Student: How does a binder displace water from a patch of helix and loop that is partly greasy and partly polar? The target is a GNAT family acetyltransferase from Lentilactobacillus kisonensis.

Target: MKAPAFKEFTNQLDTVTTDGFIFEWQVNDPRERIVGLLIDGKVVGLVKFSREFSSRYNRIESIEVMKEYQGQGYGAMLMAFVMMDSFSNDGFEGFVALTSKSDGTENFYLHLGAKQRTKQLMIFDTEASQYVVSKYLPNGGIFK

Starting nanobody: EVQLVESGGGLVQAGGSLRLSCVASGISISGNNMAWYRQPPGNERDWVATIVNRFPMYADSVKGRFTVSRDNAKNTLYLQMNSLEPEDTATYYCWDFFEDIWGQGTLVTVSS

A model of the two together, with the target as the first chain:
Amino acid sequence: MKAPAFKEFTNQLDTVTTDGFIFEWQVNDPRERIVGLLIDGKVVGLVKFSREFSSRYNRIESIEVMKEYQGQGYGAMLMAFVMMDSFSNDGFEGFVALTSKSDGTENFYLHLGAKQRTKQLMIFDTEASQYVVSKYLPNGGIFK
Amino acid sequence: EVQLVESGGGLVQAGGSLRLSCVASGISISGNNMAWYRQPPGNERDWVATIVNRFPMYADSVKGRFTVSRDNAKNTLYLQMNSLEPEDTATYYCWDFFEDIWGQGTLVTVSS
């Protein structure tokens, strides 16, 4: 199994946002970062997240995997990257939160170990994030 | 300017122990995502362990036998390898996620 590669696209969105992605990918807040997952040099997925220092967690704003690459764990790999980033920041301890859409994706997050705190708020705690990283980035991601 | 230098490899009998060291220069390893990989003879490089801040993660094949740690004062990453098996024979590499750099490797040979 080849190690996935990750690349920051926060300020390079015009090279990515129209090719194979449905969501509008742009930064609306200086704290937001956009990171792409590359397979064989091709960006197959994107995640936008922010570091919430007051409450000490990472918040995923958007995550998308190209249709032809779905079902291969790439979404979980993008989440694992955000979880590793959370582990890297003092006091964050791997915590990641997101707002789930009412479209069935809740079950995906629950299967990965998220806990539902409100109707739409999903939270991965330290242990859930360690599990996801170990399962989906066991080969260690390479940041480019 | 940034360098990783592994050491501590050698020949050991099955069931034995070794501790590998990876000394970093040109960067601080404190808080960085650091990893150990290994390349068995004639095979691809395999992930062994990662440490992010104080949080270690391990490949299933080494969990419970290997421990990754770091000493920030010495800017050194360690891999403690216990209960070694012949299948652990490989060149072991230290890796820094952010700089995407590797050390030269240190050979571990486990005899049956």
């Amino acid at each position: 199994m080849k190690a996935p590669a990750f690349k920051e696209f926060t300020n390079q969105l015009d090279t990515v946002t129209t090719d194979g992605f449905i969501f509008e990918w742009q930064v609306n807040d200086p704290r937001e970062r956009i990171v792409g997952l590359l397979i064989d040099g091709k960006v197959v997925g994107l995640v936008k997240f922010s570091r919430e220092f007051s409450s000490r967690y990472n918040r995923i704003e958007s995550i998308e995997v190209m249709k032809e690459y779905q079902g291969q764990g790439y979404g979980a790999m993008l989440m694992a990257f955000v979880m590793m980033d959370s582990f890297s920041n003092d006091g964050f301890e791997g915590f990641v939160a997101l707002t789930s859409k009412s479209d069935g994706t809740e079950n995906f997050y629950l299967h990965l170990g998220a806990k539902q705190r409100t109707k739409q708020l999903m939270i991965f705690d330290t242990e859930a994030s360690q599990y996801v990283v170990s399962k989906y980035l066991p080969n260690g991601g390479i940041f480019k | 300017e940034v360098q990783l230098v592994e050491s501590g490899g050698g020949l050991v009998q099955a069931g034995g122990s070794l501790r590998l060291s990876c000394v970093a220069s040109g960067i601080s390893i404190s808080g960085n995502n650091m990893a150990w990989y290994r390349q068995p003879p004639g095979n691809e490089r395999d992930w062994v362990a990662t440490i992010v801040n104080r949080f270690p993660m391990y490949a299933d094949s080494v969990k419970g036998r290997f421990t990754v740690s770091r000493d920030n004062a010495k800017n050194t990453l360690y891999l403690q390898m216990n209960s070694l098996e012949p299948e652990d024979t490989a060149t072991y590499y230290c890796w820094d996620f952010f700089e995407d750099i590797w050390g030269q490797g240190t050979l571990v040979t486990v005899s049956s």

Tutor: It has to repay the lost hydration with close packing and hydrogen bonds. Every structure and outcome here is computed, not measured. Numbering is sequential along each chain, and residues are the nanobody's unless called the target's.

Student: The start has no reliable pose, so its contacts are unknown. How do N33D in CDR1 and N53S in CDR2 affect the favourability of binding?

Tutor: It is predicted to go down, so the start stays. The pose remains too uncertain to explain why.

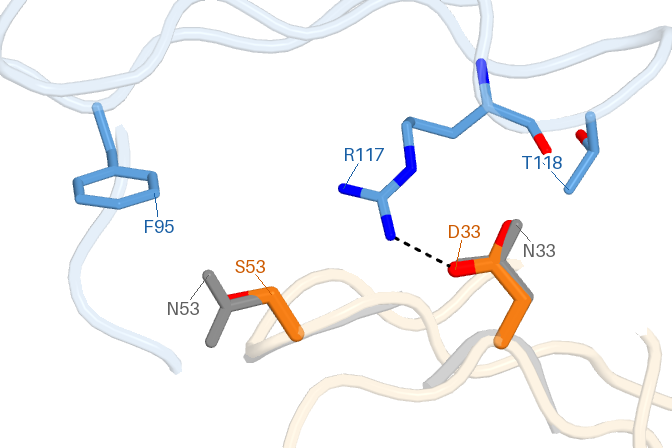
N33D and N53S, with the old binder laid onto the new pose, old side chains gray, new ones orange, and target F95, R117 and T118 blue. In every panel, a dashed line is a polar contact in that particular model; the text counts only contacts that most of the models share.

Student: Rank N33Q plus F98Y in CDR3 against the start: which binds more strongly?

Tutor: The variant is predicted stronger and becomes the running best. A pose emerges with Q33 against target M84, while Y98 has no lasting contact. That suggests Q33 helps, though neither swap is isolated.

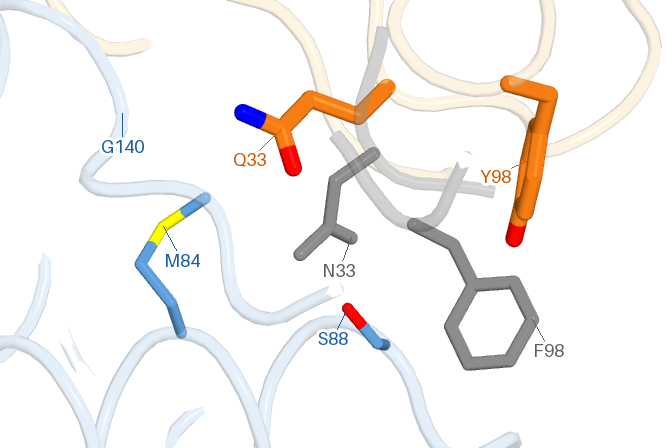
N33Q and F98Y, with target M84, S88 and G140.

Student: G31 has no steady partner, R54 forms a salt bridge with target E93, and F97 rests on target I142. Would ordering G31N, R54K and F97N give me a better binder?

Tutor: Yes, by prediction, and all three carry forward. N31 and K54 hold nothing steadily, and N97 grazes target G141. These sparser contacts don't explain the gain.

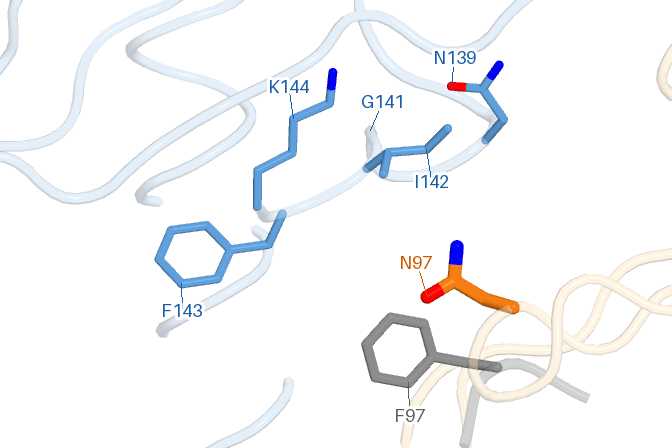
F97N, with target G141, I142 and F143.

Student: In CDR2, V52 touches target M84 and F87, F55 touches target F87, E93 and T126, and P56's backbone hydrogen-bonds to target Q130. Are V52P, F55S and P56R an upgrade or a downgrade?

Tutor: A large predicted downgrade, with no dependable pose. Removing an aromatic ring and moving a proline probably costs both hydrophobic burial and loop shape.

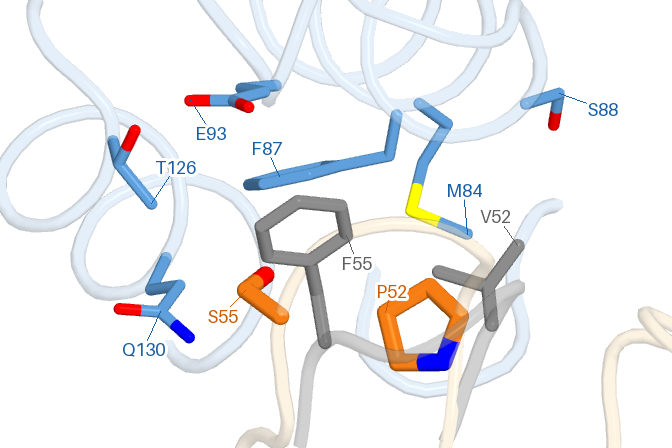
V52P and F55S laid onto the earlier pose, with target M84, F87 and E93.

Student: M57 in CDR2 lies against target M84, Q130 and V133. What does M57L do to the favourability of binding?

Tutor: It falls in the model. Leucine keeps the same partners, so perhaps its branched shape fits this pose less well than flexible methionine.

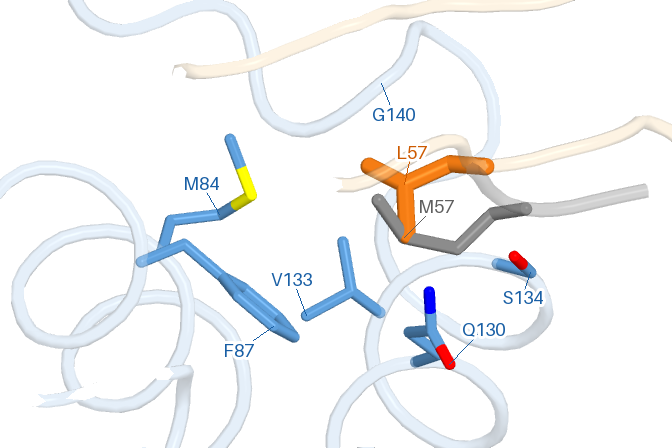
M57L, with target M84, Q130 and V133.

Student: T50 has no steady contact, N53 hydrogen-bonds to target F87's backbone, and F55 leans on that same residue. How do T50I, N53D and F55Y rank against the running best?

Tutor: The running best is predicted to bind far more strongly. The variant cannot be placed reliably; added bulk or a charge beside target F87 may be responsible.

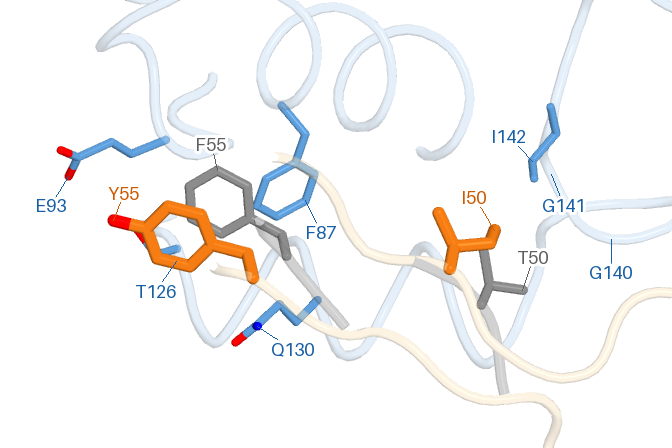
T50I and F55Y, with target F87, E93 and G140.

Student: Q33 touches target M84, F55 covers target F87, E93 and T126, and Y58 brushes target S134. Would Q33H, F55H and Y58Q give me a better binder?

Tutor: No, a worse one is expected. H33 adds target G140, Q58 still brushes target S134, and H55 hydrogen-bonds to target E93 but loses T126. The new bond may not repay losing phenylalanine's greasier ring.

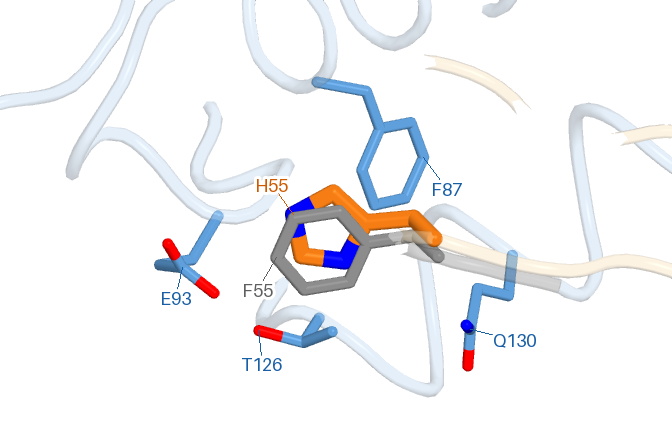
F55H, with target F87, E93 and T126.

Student: P56's backbone bonds to target Q130, and M57 meets target M84, Q130 and V133. Is P56T with M57L an upgrade or a downgrade?

Tutor: A computed downgrade. T56 loses the bond, L57 moves to target V133, S134 and P138, and F55 trades target E93 and T126 for M84, Q130 and V133. Without proline, the loop may settle less favourably.

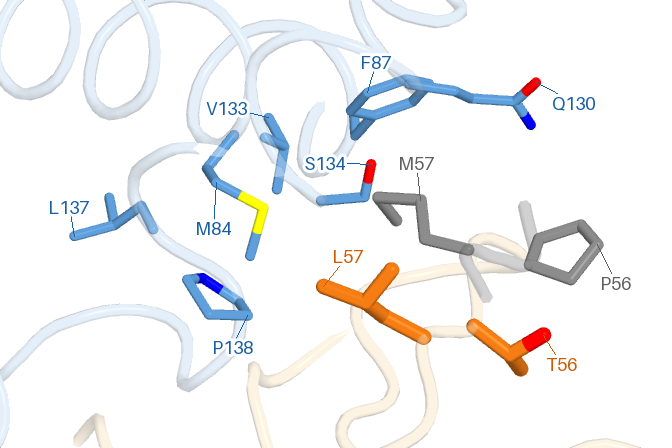
P56T and M57L, with target Q130, V133, S134 and P138.

Student: N32 lacks a steady partner, N53 bonds to target F87's backbone, and M57 sits as before. How does favourability change with N32K, N53G and M57L?

Tutor: It is predicted to rise, giving a new running best with a shifted pose. K32 holds nothing, G53 grazes target F87, and L57 lies on target V133 and S134. N31 gains target S88, and T50 bonds to target N139's backbone. F55 trades target E93 and T126 for Q130, while P56 loses its bond. Since M57L alone hurts, glycine's flexibility may allow a pose that accommodates leucine.

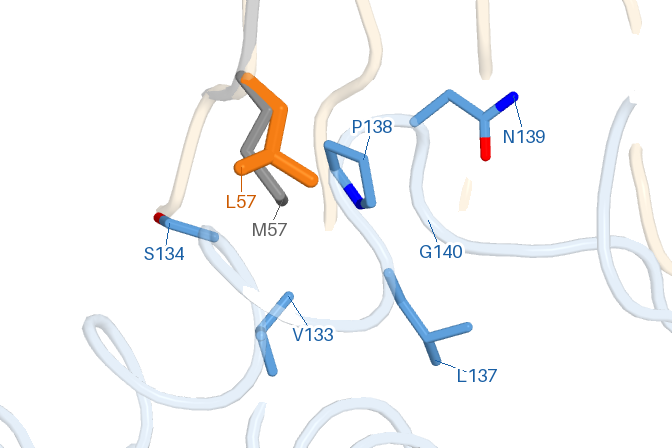
M57L, with the old binder laid onto the new pose, beside target V133, S134 and P138.

Student: N97 now nestles against target I142 and F143, bonding to the latter's backbone. Which binds more strongly, N97F or the running best?

Tutor: The running best, by prediction. F97 touches target F81, G141, I142 and F143, but the hydrogen bond goes, as does one from Q33 to target G141. This loop seems to value polar partners over extra bulk.

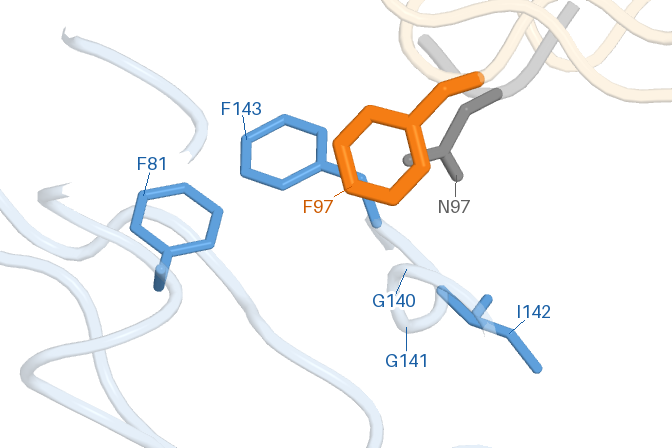
N97F, with target F81, G141, I142 and F143.

Student: T50 bonds to target N139's backbone. Would ordering T50S get me a better binder?

Tutor: No, a much worse one in the model. Serine keeps that bond, yet Q33 loses its bond to target G141. Threonine's methyl group may brace the local geometry, though the contacts hardly explain so large a drop.

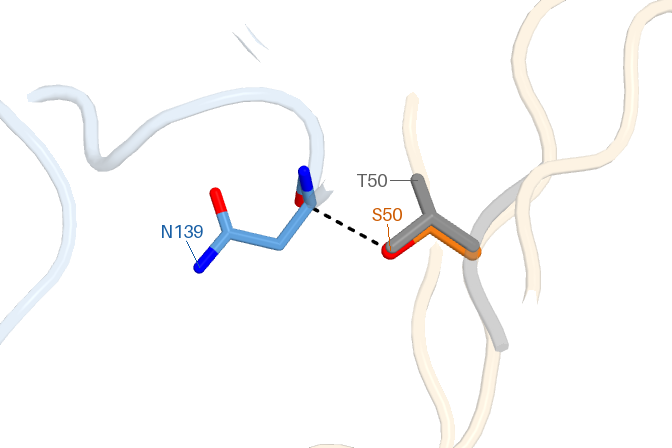
T50S, with target N139.

Student: Q33 touches target M84 and bonds to the backbone of target G140 and G141, while N97 holds target I142 and F143. Are Q33R and N97F an upgrade or a downgrade?

Tutor: A steep predicted downgrade, leaving no trustworthy pose. Both amides that grip the target loop are gone, and arginine may be too long here.

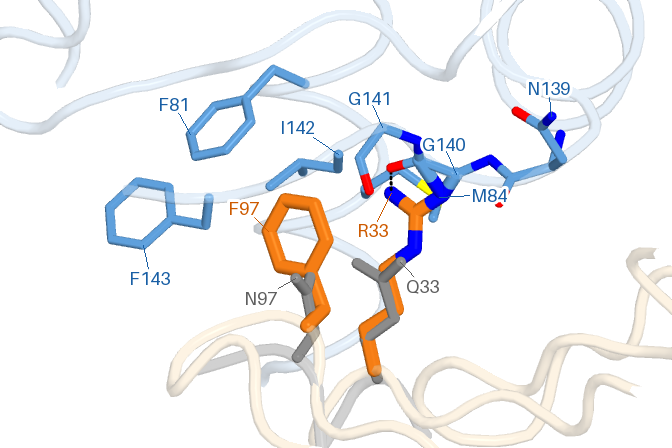
Q33R and N97F, with target M84, G140, G141 and F143.

Student: G53 grazes target F87, F55 covers target F87, Q130 and V133, and L57 meets target V133 and S134. How do G53S, F55Y and L57E affect favourability?

Tutor: It drops sharply in the computation, and the pose becomes uncertain. A carboxylate beside greasy target V133 is plausibly costly, but the other swaps may contribute.

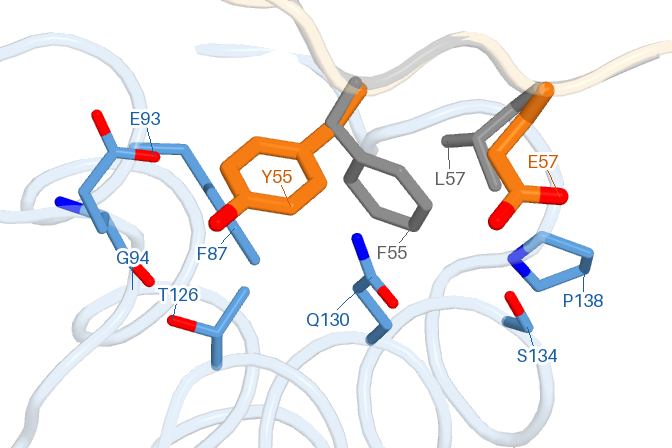
F55Y and L57E laid onto the earlier pose, with target F87, Q130 and S134.

Student: N31 rests on target S88, and N97 on target I142 and F143. Rank N31Y plus N97E against the running best.

Tutor: The running best is modelled as far stronger. Y31 keeps target S88 and adds a hydrogen bond to target D90, but E97 loses its hold. Glutamate's side chain cannot donate to a backbone carbonyl, which may outweigh that gain.

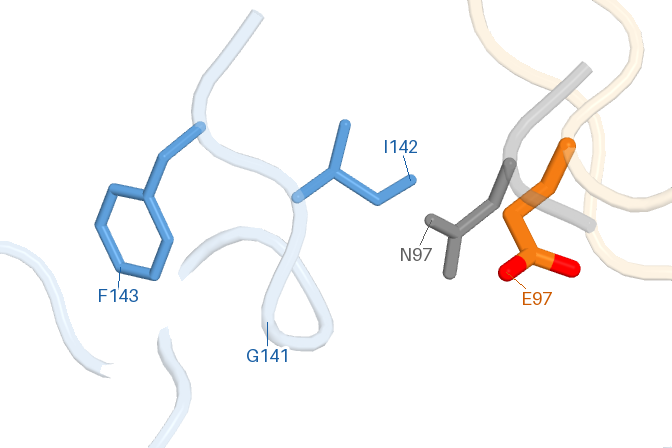
N97E, with target G141, I142 and F143.

Student: N31 touches target S88, Q33 holds target M84, G140 and G141, and F55 covers target F87, Q130 and V133. Would N31Y, Q33R and F55A give me a better binder?

Tutor: No, a far worse one is predicted, with no settled pose. Losing the amide and the phenyl ring together probably removes two anchors.

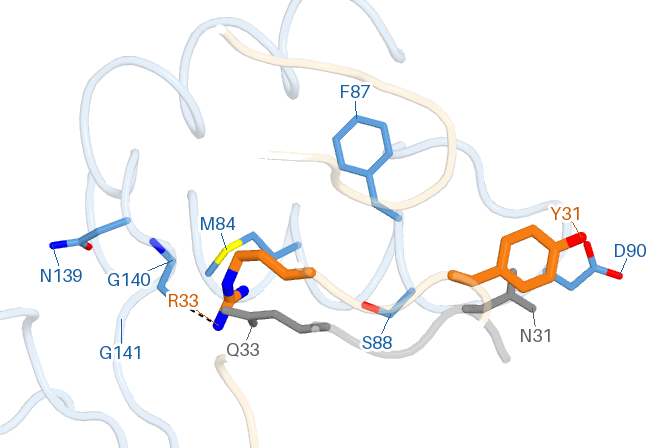
N31Y and Q33R, with target M84, S88, D90 and G141.

Student: E99 in CDR3 has no lasting target contact. Is E99R an upgrade or a downgrade?

Tutor: A predicted upgrade, and it is kept. R99 has no steady partner either, so contacts don't explain it; longer-range electrostatics might.

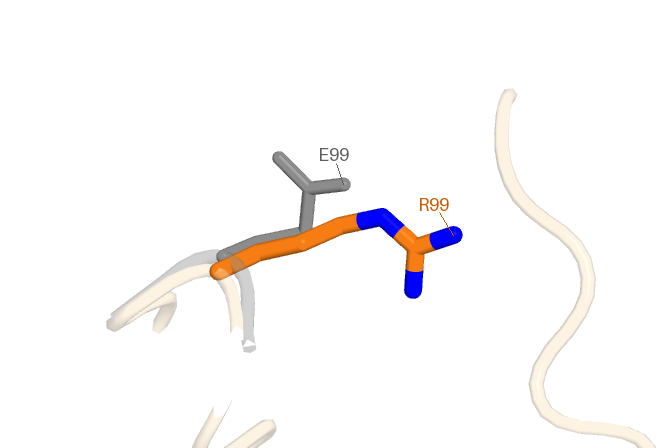
E99R, with no target residue near enough to draw.

Student: S30 in CDR1 has no steady partner, and Y98 now lies on target F143. How do S30R and Y98H affect favourability?

Tutor: It is computed to go up, and both stay. R30 forms a salt bridge with target D90, while H98 keeps target F143. The charge pair is a likely contributor, though this round doesn't separate the swaps.

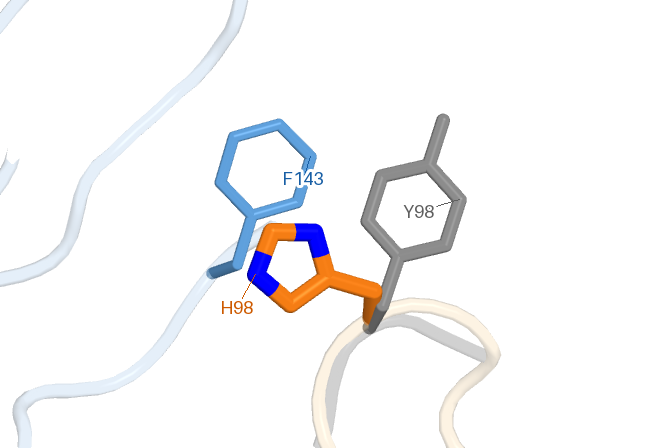
Y98H, with target F143.

Student: Which design is best overall?

Tutor: This one, with a confidently modelled interface and far better predicted binding than the start: EVQLVESGGGLVQAGGSLRLSCVASGISIRNKQMAWYRQPPGNERDWVATIVGKFPLYADSVKGRFTVSRDNAKNTLYLQMNSLEPEDTATYYCWDNHRDIWGQGTLVTVSS

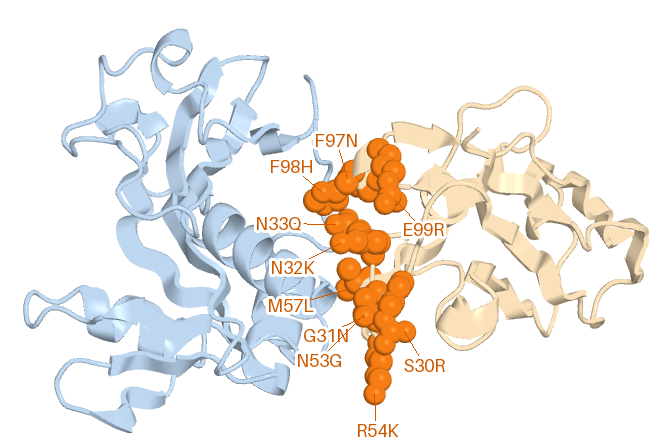
The whole complex, with the target pale blue, the binder pale orange, and side chains changed from the start as orange spheres.

Student: What does this target want from a binder?

Tutor: The predictions favour hydrophobic side chains on its helices: V52, F55 and L57 together cover target M84, F87 and V133. Along the target loop from N139 to F143, they favour neutral hydrogen-bonding partners for the backbone, namely Q33, T50 and N97. Rings flank these, with framework W47 on target P138 and N139, W95 on target I142, and H98 on target F143. Nearby, N31 meets target S88, and positive R30 pairs with target D90.

Single swaps argue against serine at 50 and phenylalanine at 97, and for arginine over glutamate at 99. Combined swaps suggest, less directly, avoiding arginine at 33, acids at 57 or 97, and replacements for F55.